Design review of a minibinder against a Rhizobiaceae lipoprotein

The target was a lipoprotein from Rhizobiaceae, with this sequence: MNRRLALAAGVLAALSVLSACQRETGPDPLQLTGKMFIFNYRLAYATYMITLTKTEPVPDGSTVVATFENPAGGPPLTLDRKLFAKLDKIVLESPDVTCVKKQKPYAVTIEVKGPDGAVLQTLKTAVTSNLDQDIMPAEALVVGPAYDKNPDVFKGGKTPEHFATAACPA

The starting design was a 63-residue minibinder: MEELKGLSIEEKREFIREKMEVAAEVAEMFPSKSVRIYKKGDSFTAVFTDEDGYKLIIQFQPA

Predicted complex (target, then binder):
């Protein structure tokens, strides 16, 4: 004498393939290879320098846009560069910066754009200095194409001033 | 970081070039009289000093 148990089949929510988590825009064309701070004591500036290598072809007319955190605060600093088909190495040097503090990571974002402006790749990184920028003079020590001593700095035998850290964020 | 010692200035320039060619090119535009290199792993700091004692400092990090 047998069984009629109607158990309603529990409808488990379908395990949907979450395709939104696997969005690819194609192989990334650039690989980050190095990141630097450059301190030029003679010219009284610091810059970021970012180096990249192509790992995939990019369309003709592609550009790279780099955005550098401003260590002094305020708007980020931007660099826009064309990519040349024959060059496999890309060097991005920021505008001059002030207020670099040691042991602080400073953000850099790099976008590769196609000729139509579509973003092909976004790279995010940070650059850290082992030095405070206040070790540098406040003004360039040399001027002109021959790198003559800057008369505004050395007039009257004055010692070059250091960059004052009191004007910088903590 | 530990200073690299026992290298000539030319050998130190070649060390930088092998790590990053563009860093060596930047340094060649600076009229250096001496160079000191401080290393930790694949990171380095190169201090180029000119004849007046003024510096160019390159602080390299690998990706």
């Amino acid at each position: 004498m047998n069984r009629r148990l109607a158990l309603a089949a529990g409808v488990l929510a379908a395990l949907s393939v979450l395709s939104a988590c696997q969005r690819e825009t194609g192989p990334d064309p650039l690989q980050l290879t190095g990141k630097m701070f450059i301190f030029n004591y003679r010219l009284a500036y610091a810059t970021y320098m970012i180096t990249l290598t192509k790992t995939e072809p990019v369309p003709d007319g592609s550009t790279v846009v780099a955005t550098f955190e401003n260590p002094a605060g305020g708007p980020p600093l931007t660099l826009d560069r064309k990519l040349f088909a024959k060059l496999d190495k890309i060097v991005l040097e920021s505008p001059d910066v002030t207020c670099v503090k040691k042991q602080k990571p400073y953000a850099v974002t790099i976008e590769v754009k196609g000729p139509d402006g579509a973003v092909l790749q976004t790279l995010k990184t940070a650059v850290t200095s082992n030095l405070d920028q206040d070790i540098m003079p406040a003004e360039a020590l040399v001027v002109g194409p021959a790198y003559d001593k800057n008369p505004d700095v050395f007039k009257g035998g004055k010692t070059p001033e250091h960059f004052a850290t009191a004007a910088c964020p903590a | 970081m530990e200073e690299l010692k026992g290298l000539s200035i030319e050998e130190k320039r070649e060390f930088i070039r092998e790590k990053m060619e563009v860093a060596a090119e930047v340094a060649e535009m600076f009229p250096s009289k001496s160079v000191r290199i401080y290393k930790k792993g694949d990171s380095f700091t190169a201090v180029f000093t000119d004849e007046d004692g003024y510096k160019l400092i390159i602080q390299f990090q690998p990706a």

The site centred on target strand residues Lys35 to Asn40, with Met49, Thr51, Lys89 and Val91 nearby in the sheet, Tyr41 and Arg42 just beyond, and a loop at Ser129 to Leu131. The binder paired its fourth strand with the target strand through backbone hydrogen bonds and laid its second helix against the sheet. All structures and changes in binding reported here were computed, not measured. Each trial modified the best design so far, called the working design.

Trial 1. Phe30Leu, Gln59Asn and Ala63Ile replaced binder residues that touched, respectively, target Arg42, the Ser129 loop, and Leu32 with Thr33. The predicted verdict was strongly detrimental, and the variant was dropped. Leu30 lost target Arg42, and Asn59 no longer reached target Asn130 or Leu131. Shortening these two side chains probably cost more than the extra packing of Ile63 returned.

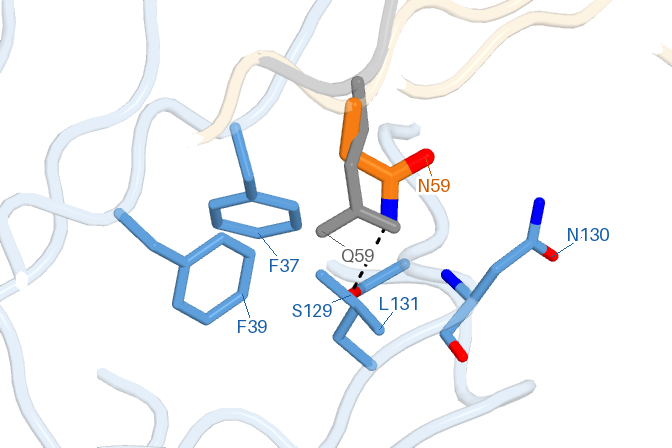
Gln59Asn near target Phe37 and Ser129, with the old side chain gray, the new one orange and target residues blue. The close-ups each come from a single predicted structure, whose polar contacts are dashed; the text counts only contacts that most of the models share.

Trial 2. Ile58Ala and Gln61Glu altered the binder's fourth strand, where Ile58 grazed target Met36 to Ile38 and Gln61 met target Lys35 and Thr128. Grafting them onto the working design greatly loosened its predicted grip, so neither was kept. Glu61 lost the hydrogen bond to target Thr128, and helix contacts shifted, perhaps because alanine left a cavity beneath the helix.

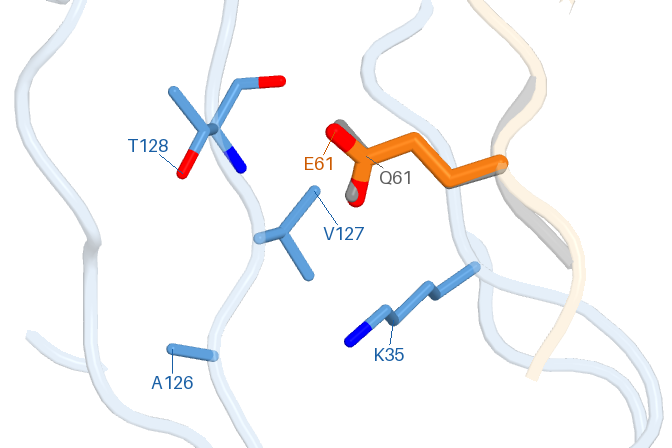
Gln61Glu near target Lys35 and Thr128.

Trial 3. Val22Met and Leu56Phe enlarged a binder valine that rested on target Met49, Thr51 and Val91, and a leucine beside target Asn40. The computed call was worse, and both were discarded. Phe56 added target Ile38, but Met22 retained only Val91, suggesting that compact, branched valine fitted the sheet better.

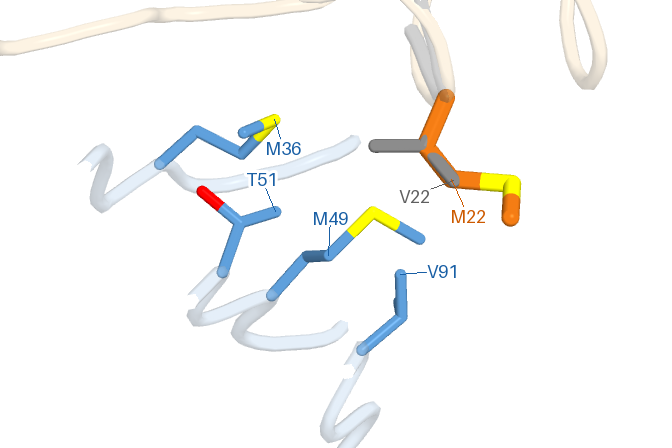
Val22Met among target Met49, Thr51 and Val91.

Trial 4. Ala24Leu, at a helix position without steady target contact, accompanied Gln61Glu, beside target Lys35 and Thr128. Once both were in place, the binder was predicted to bind more tightly, and it became the working design. Glu61 formed a salt bridge with target Lys35, while Leu24 stayed off the target and may have stabilized the helix. Either could explain the gain, which cast suspicion on Ile58Ala in trial 2.

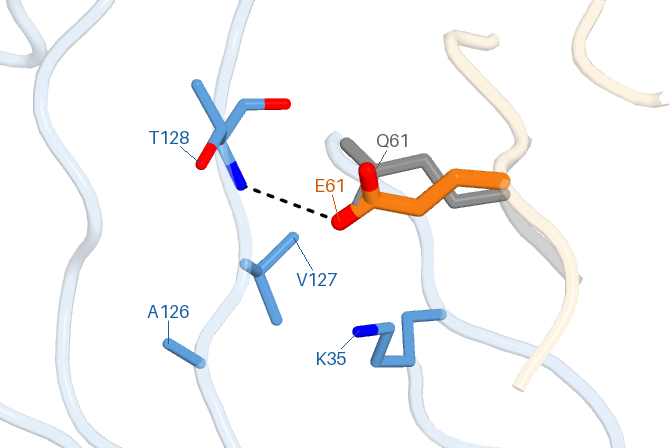
Gln61Glu beside target Lys35, Val127 and Thr128.

Trial 5. Val22Phe, Asp50Glu and Gln59Trp changed the binder's contacts with the target's sheet, Arg42 and Ser129 loop, respectively. The change badly hurt predicted binding and was rejected. No reliable bound arrangement emerged, so crowding by the two large aromatic side chains remained only a guess.

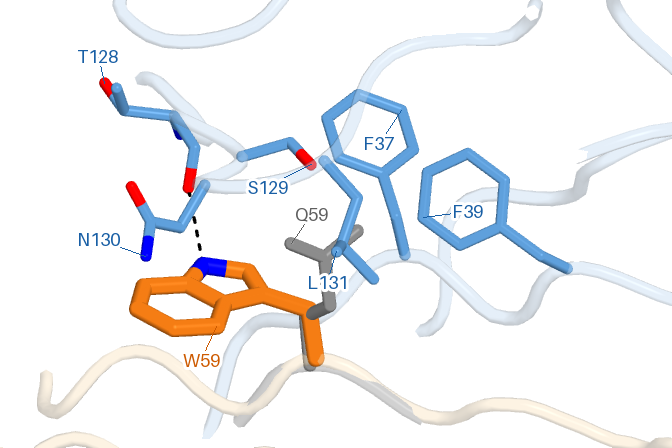
Gln59Trp with target Phe37, Ser129 and Leu131.

Trial 6. Met1Phe, Glu21Gln and Ile58Leu replaced residues that brushed target Asn130, formed a salt bridge with target Lys89, and lay against target Met36 and Ile38. The variant was computed to be highly detrimental and was set aside. Phe1 settled against target Asn130, but Gln21 offered only a hydrogen bond and Leu58 lost target Met36. Either loss could have contributed.

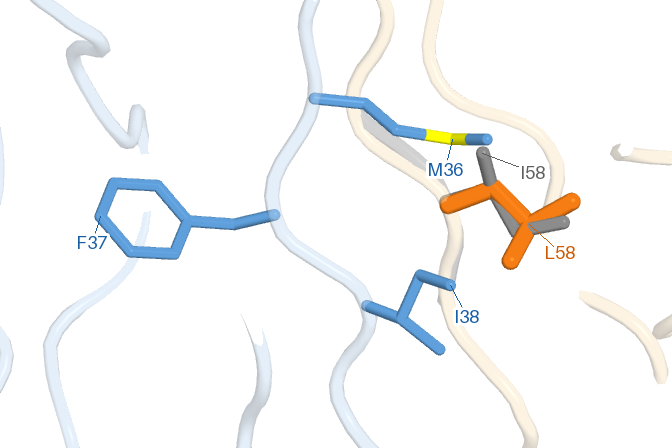
Ile58Leu beside target Met36 and Ile38.

Trial 7. Met20Asp, Val26Ile and Phe60Tyr came next. On the target, the methionine had touched Met36 and Thr51, the valine Ile38 and Met49, and the phenylalanine Gly34 and Met36. Adding all three greatly improved the modelled grip, and they were carried forward. Asp20 hydrogen-bonded to target Thr51, the other two kept their partners, and binder Val22 and Ala23 gained contact with target Met36. The helix probably seated more closely, though no single replacement could be credited.

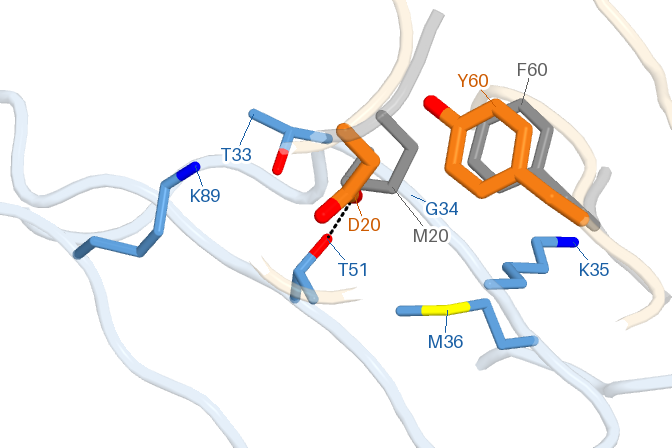
Phe60Tyr and Met20Asp near target Gly34, Met36 and Thr51.

Trial 8. Phe30Ser, Glu61Asp and Ala63Val altered the binder's partners for target Arg42, Lys35, and Leu32 with Thr33. The prediction showed about no difference, so the working design stood. Ser30 and Asp61 gave up packing, while Val63 extended to target Gly34 and Lys35, possibly offsetting the losses.

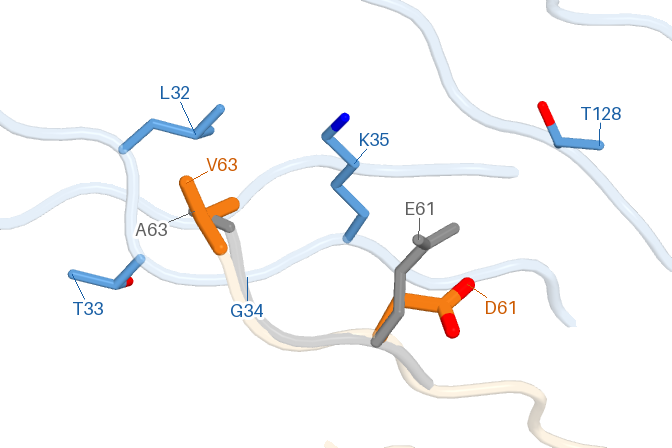
Ala63Val and Glu61Asp along target Leu32 to Lys35.

Trial 9. Ala23Asp, Ile26Leu and Leu56Met replaced residues lying on target Met36, Ile38 with Met49, and Asn40. With these installed, the binder was expected to bind far more loosely, and none was retained. Asp23 approached the like charge of target Glu93, Leu26 lost steady contact, and Met56 moved to target Ile38. Repulsion and poorer helix packing were plausible causes.

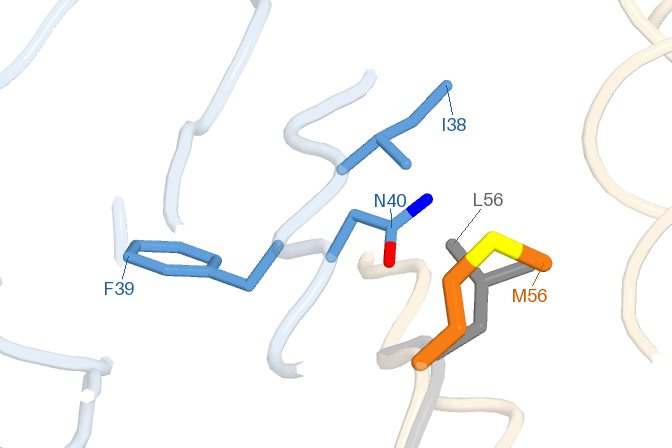
Leu56Met beside target Ile38 and Asn40.

Trial 10. Leu4Phe and Lys5Glu, at positions with no lasting target contact, joined Ala23Leu, where alanine faced target Met36. The combination hurt computed binding and was dropped. Leu23 still touched that methionine, but binder Asp20 and Val22 both lost target Thr51, as though the added bulk had propped the helix away.

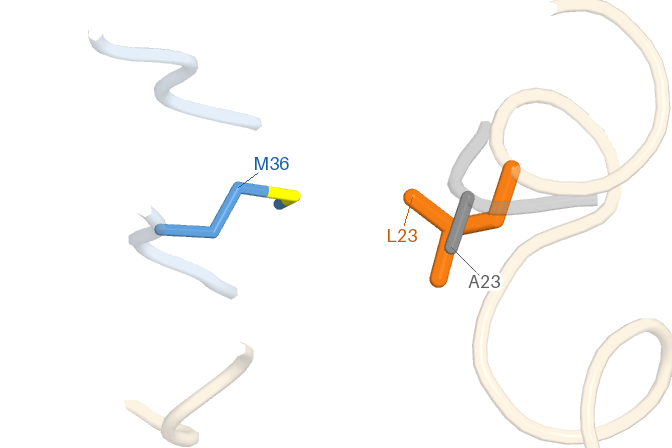
Ala23Leu against target Met36.

Trial 11. Phe30Tyr, Val35Ala and Gln59Glu changed a ring on target Arg42, a binder valine off the interface, and a glutamine hydrogen-bonded to target Ser129 and Asn130. The predicted verdict was beneficial, and all three entered the working design. Tyr30 kept its partner, Ala35 made no steady contact, and Glu59 kept both bonds while adding packing against target Ser129. A carboxylate may have accepted those bonds more strongly, but its contribution was not isolated.

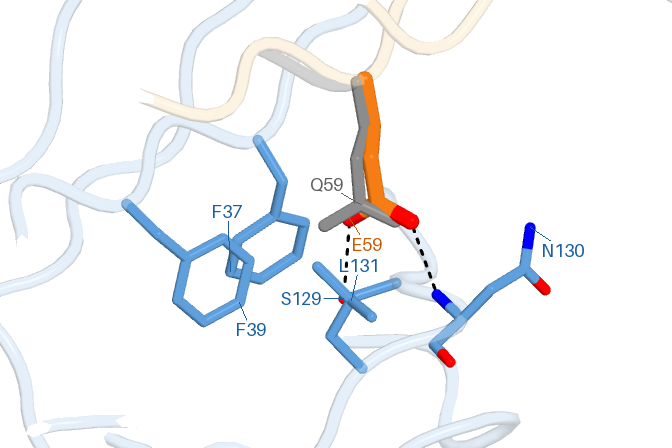
Gln59Glu near target Phe37, Ser129 and Asn130.

Trial 12. Tyr30Phe, Ser32Ala and Glu61Gln replaced the ring on target Arg42, a binder serine away from the target, and a glutamate whose backbone paired with target Lys35. Introducing them loosened the predicted grip, so they were discarded. Phe30 held its contact and Gln61 gained a hydrogen bond to target Thr128. Some packing was lost elsewhere, but the contacts did not clearly explain the decline.

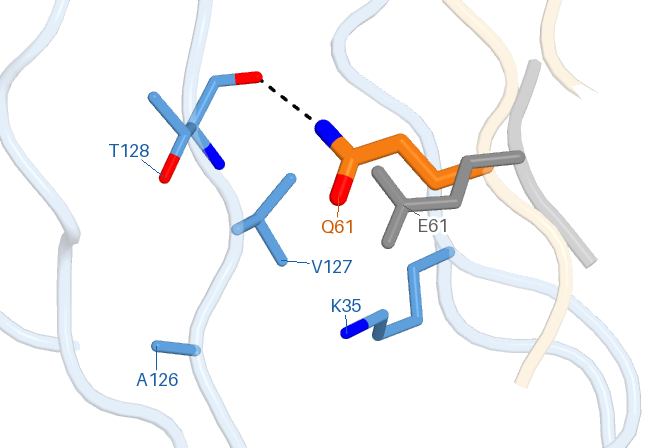
Glu61Gln near target Lys35 and Thr128.

Trial 13. Asp20Leu, Ile26Tyr and Ala63Thr replaced residues that skimmed target Met36 and Thr51, covered target Ile38 and Met49, and met target Leu32 and Thr33. The computed call was far worse, leaving the working design unchanged. Thr63 added contacts and Leu20 held none. Tyr26 hydrogen-bonded to target Glu93 but left Met49, and binder Val22 lost target Met36 and Thr51, suggesting that the ring displaced the helix.

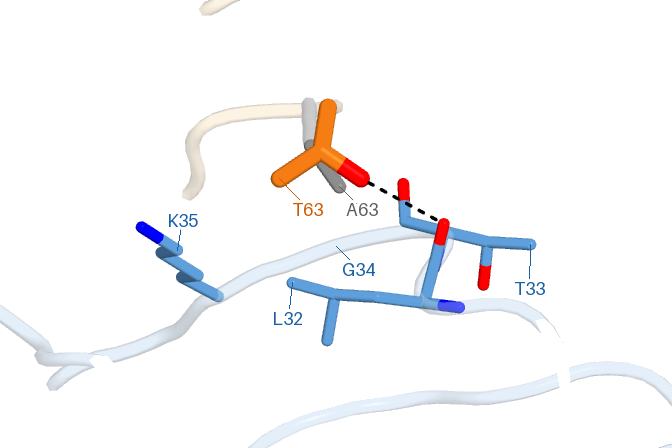
Ala63Thr along target Leu32 to Lys35.

Trial 14. Glu21Leu, Asp50Glu and Glu59Gln altered a faint contact with target Lys89, a salt bridge with target Arg42, and hydrogen bonds to target Ser129 and Asn130. Once they were made, the binder was predicted to bind much more loosely, and they were rejected. Leu21 had no steady partner, Glu50 kept the bridge, and Gln59 lost both loop bonds. That loss probably mattered, although glutamine had made those bonds in earlier designs.

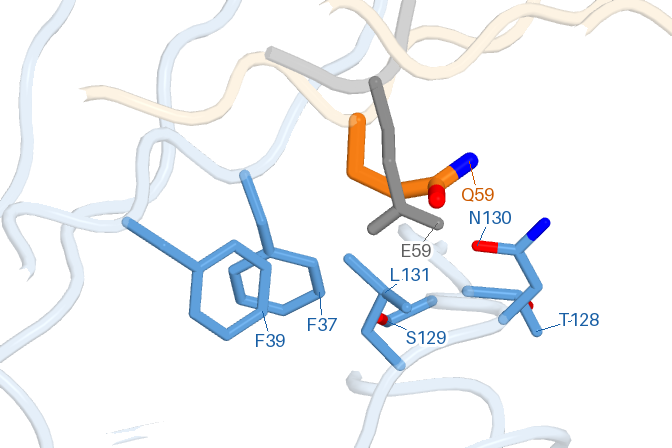
Glu59Gln near target Phe39, Ser129 and Asn130.

Trial 15. Glu21Asp, Leu56His and Glu61Arg changed residues next to target Lys89, Asn40 and Lys35, respectively. The set severely hurt modelled binding and was not kept. Asp21 gained a salt bridge, and the other two preserved their contacts. Placing a positive arginine beside target Lys35 may have been costly, as may the greater polarity of His56.

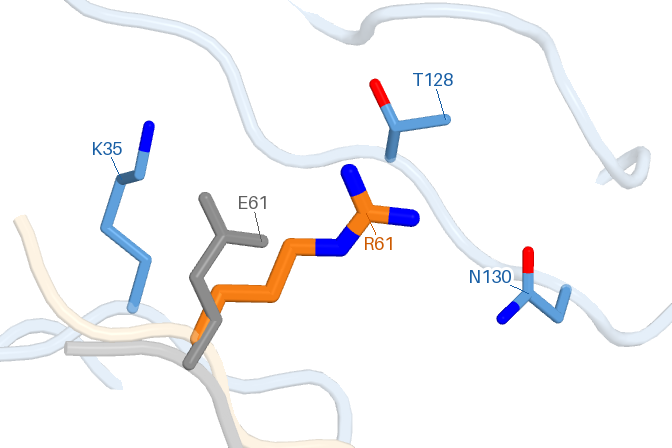
Glu61Arg near target Lys35, Thr128 and Asn130.

Trial 16. Ala23Val, facing target Met36, was combined with Glu61Arg, opposite target Lys35. The computed verdict was strongly detrimental, and the working design stood. Both positions kept their contacts, but binder Val22 lost target Met36 and binder Glu59 lost its packing on target Phe37. The same losses had occurred in trial 15, pointing toward the shared arginine, though valine's bulk could also have interfered.

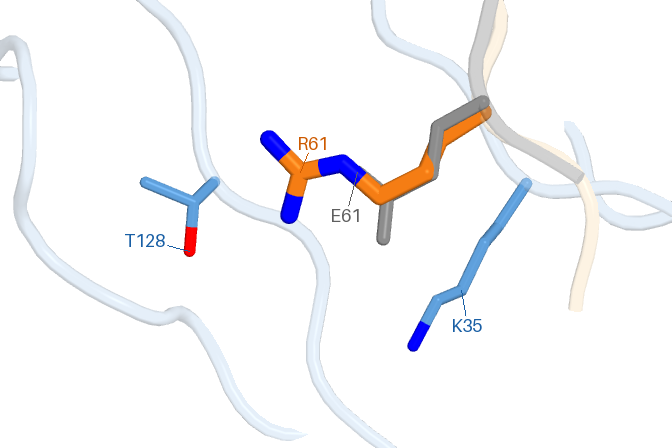
Glu61Arg beside target Lys35 and Thr128.

Trial 17. Leu56Arg and Glu59Pro replaced a leucine on target Asn40 and a glutamate that held both target Phe37 and the Ser129 loop. Grafting them on sharply weakened the predicted grip, and both were dropped. The complex could not be modelled with confidence. Proline lacks a backbone amide hydrogen and suits strands poorly, so it may have broken the pairing.

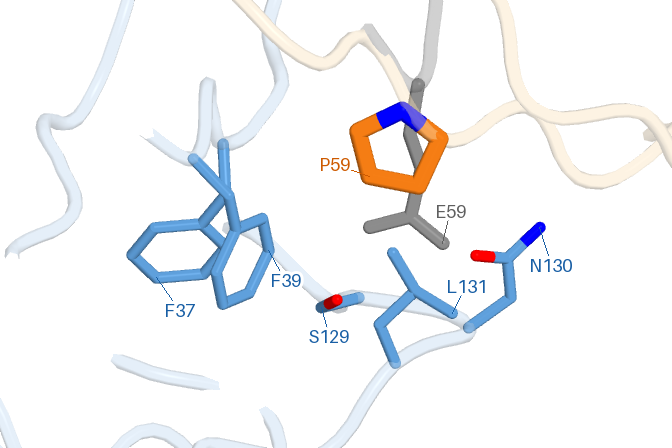
Glu59Pro with target Phe37, Ser129 and Leu131.

The best design came from trial 11 and had this sequence: MEELKGLSIEEKREFIREKDEVALEIAEMYPSKSARIYKKGDSFTAVFTDEDGYKLIIEYEPA

It carried Met20Asp, Ala24Leu, Val26Ile, Phe30Tyr, Val35Ala, Gln59Glu, Phe60Tyr and Gln61Glu. Its interface was confidently modelled, and its predicted binding was far better than that of the starting design.

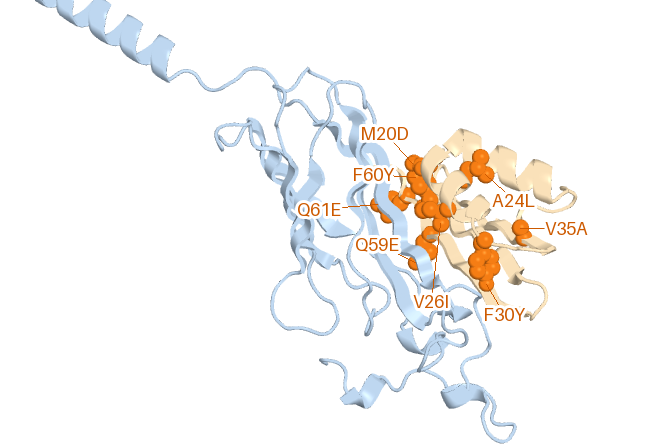
The final complex, with the target pale blue, the binder pale orange and side chains that differ from the start as orange spheres.

The predictions favored an intact strand pairing, with binder positions 55, 57, 59 and 61 bonded to the backbone of target Tyr41, Phe39, Phe37 and Lys35. Along that strand they favored glutamate at 59 for the target's Ser129 loop, glutamate at 61 beside target Lys35, leucine at 56, and isoleucine at 58 with an aromatic ring at 60 over target Met36. The binder helix did best with closely fitting hydrophobic side chains, namely Val22, a small Ala23 and Ile26, preceded by Asp20. Target Arg42 was met by binder Asp50, Tyr30, Pro31 and Tyr54.

The predictions disfavored larger residues at binder positions 22 and 23, negative charge at 23, leucine or tyrosine at 26, arginine at 61, and asparagine, tryptophan or proline at 59. Because replacements always came in groups, each preference was an inference. Extra contacts at the binder's ends never brought a predicted gain when packing in the centre was lost.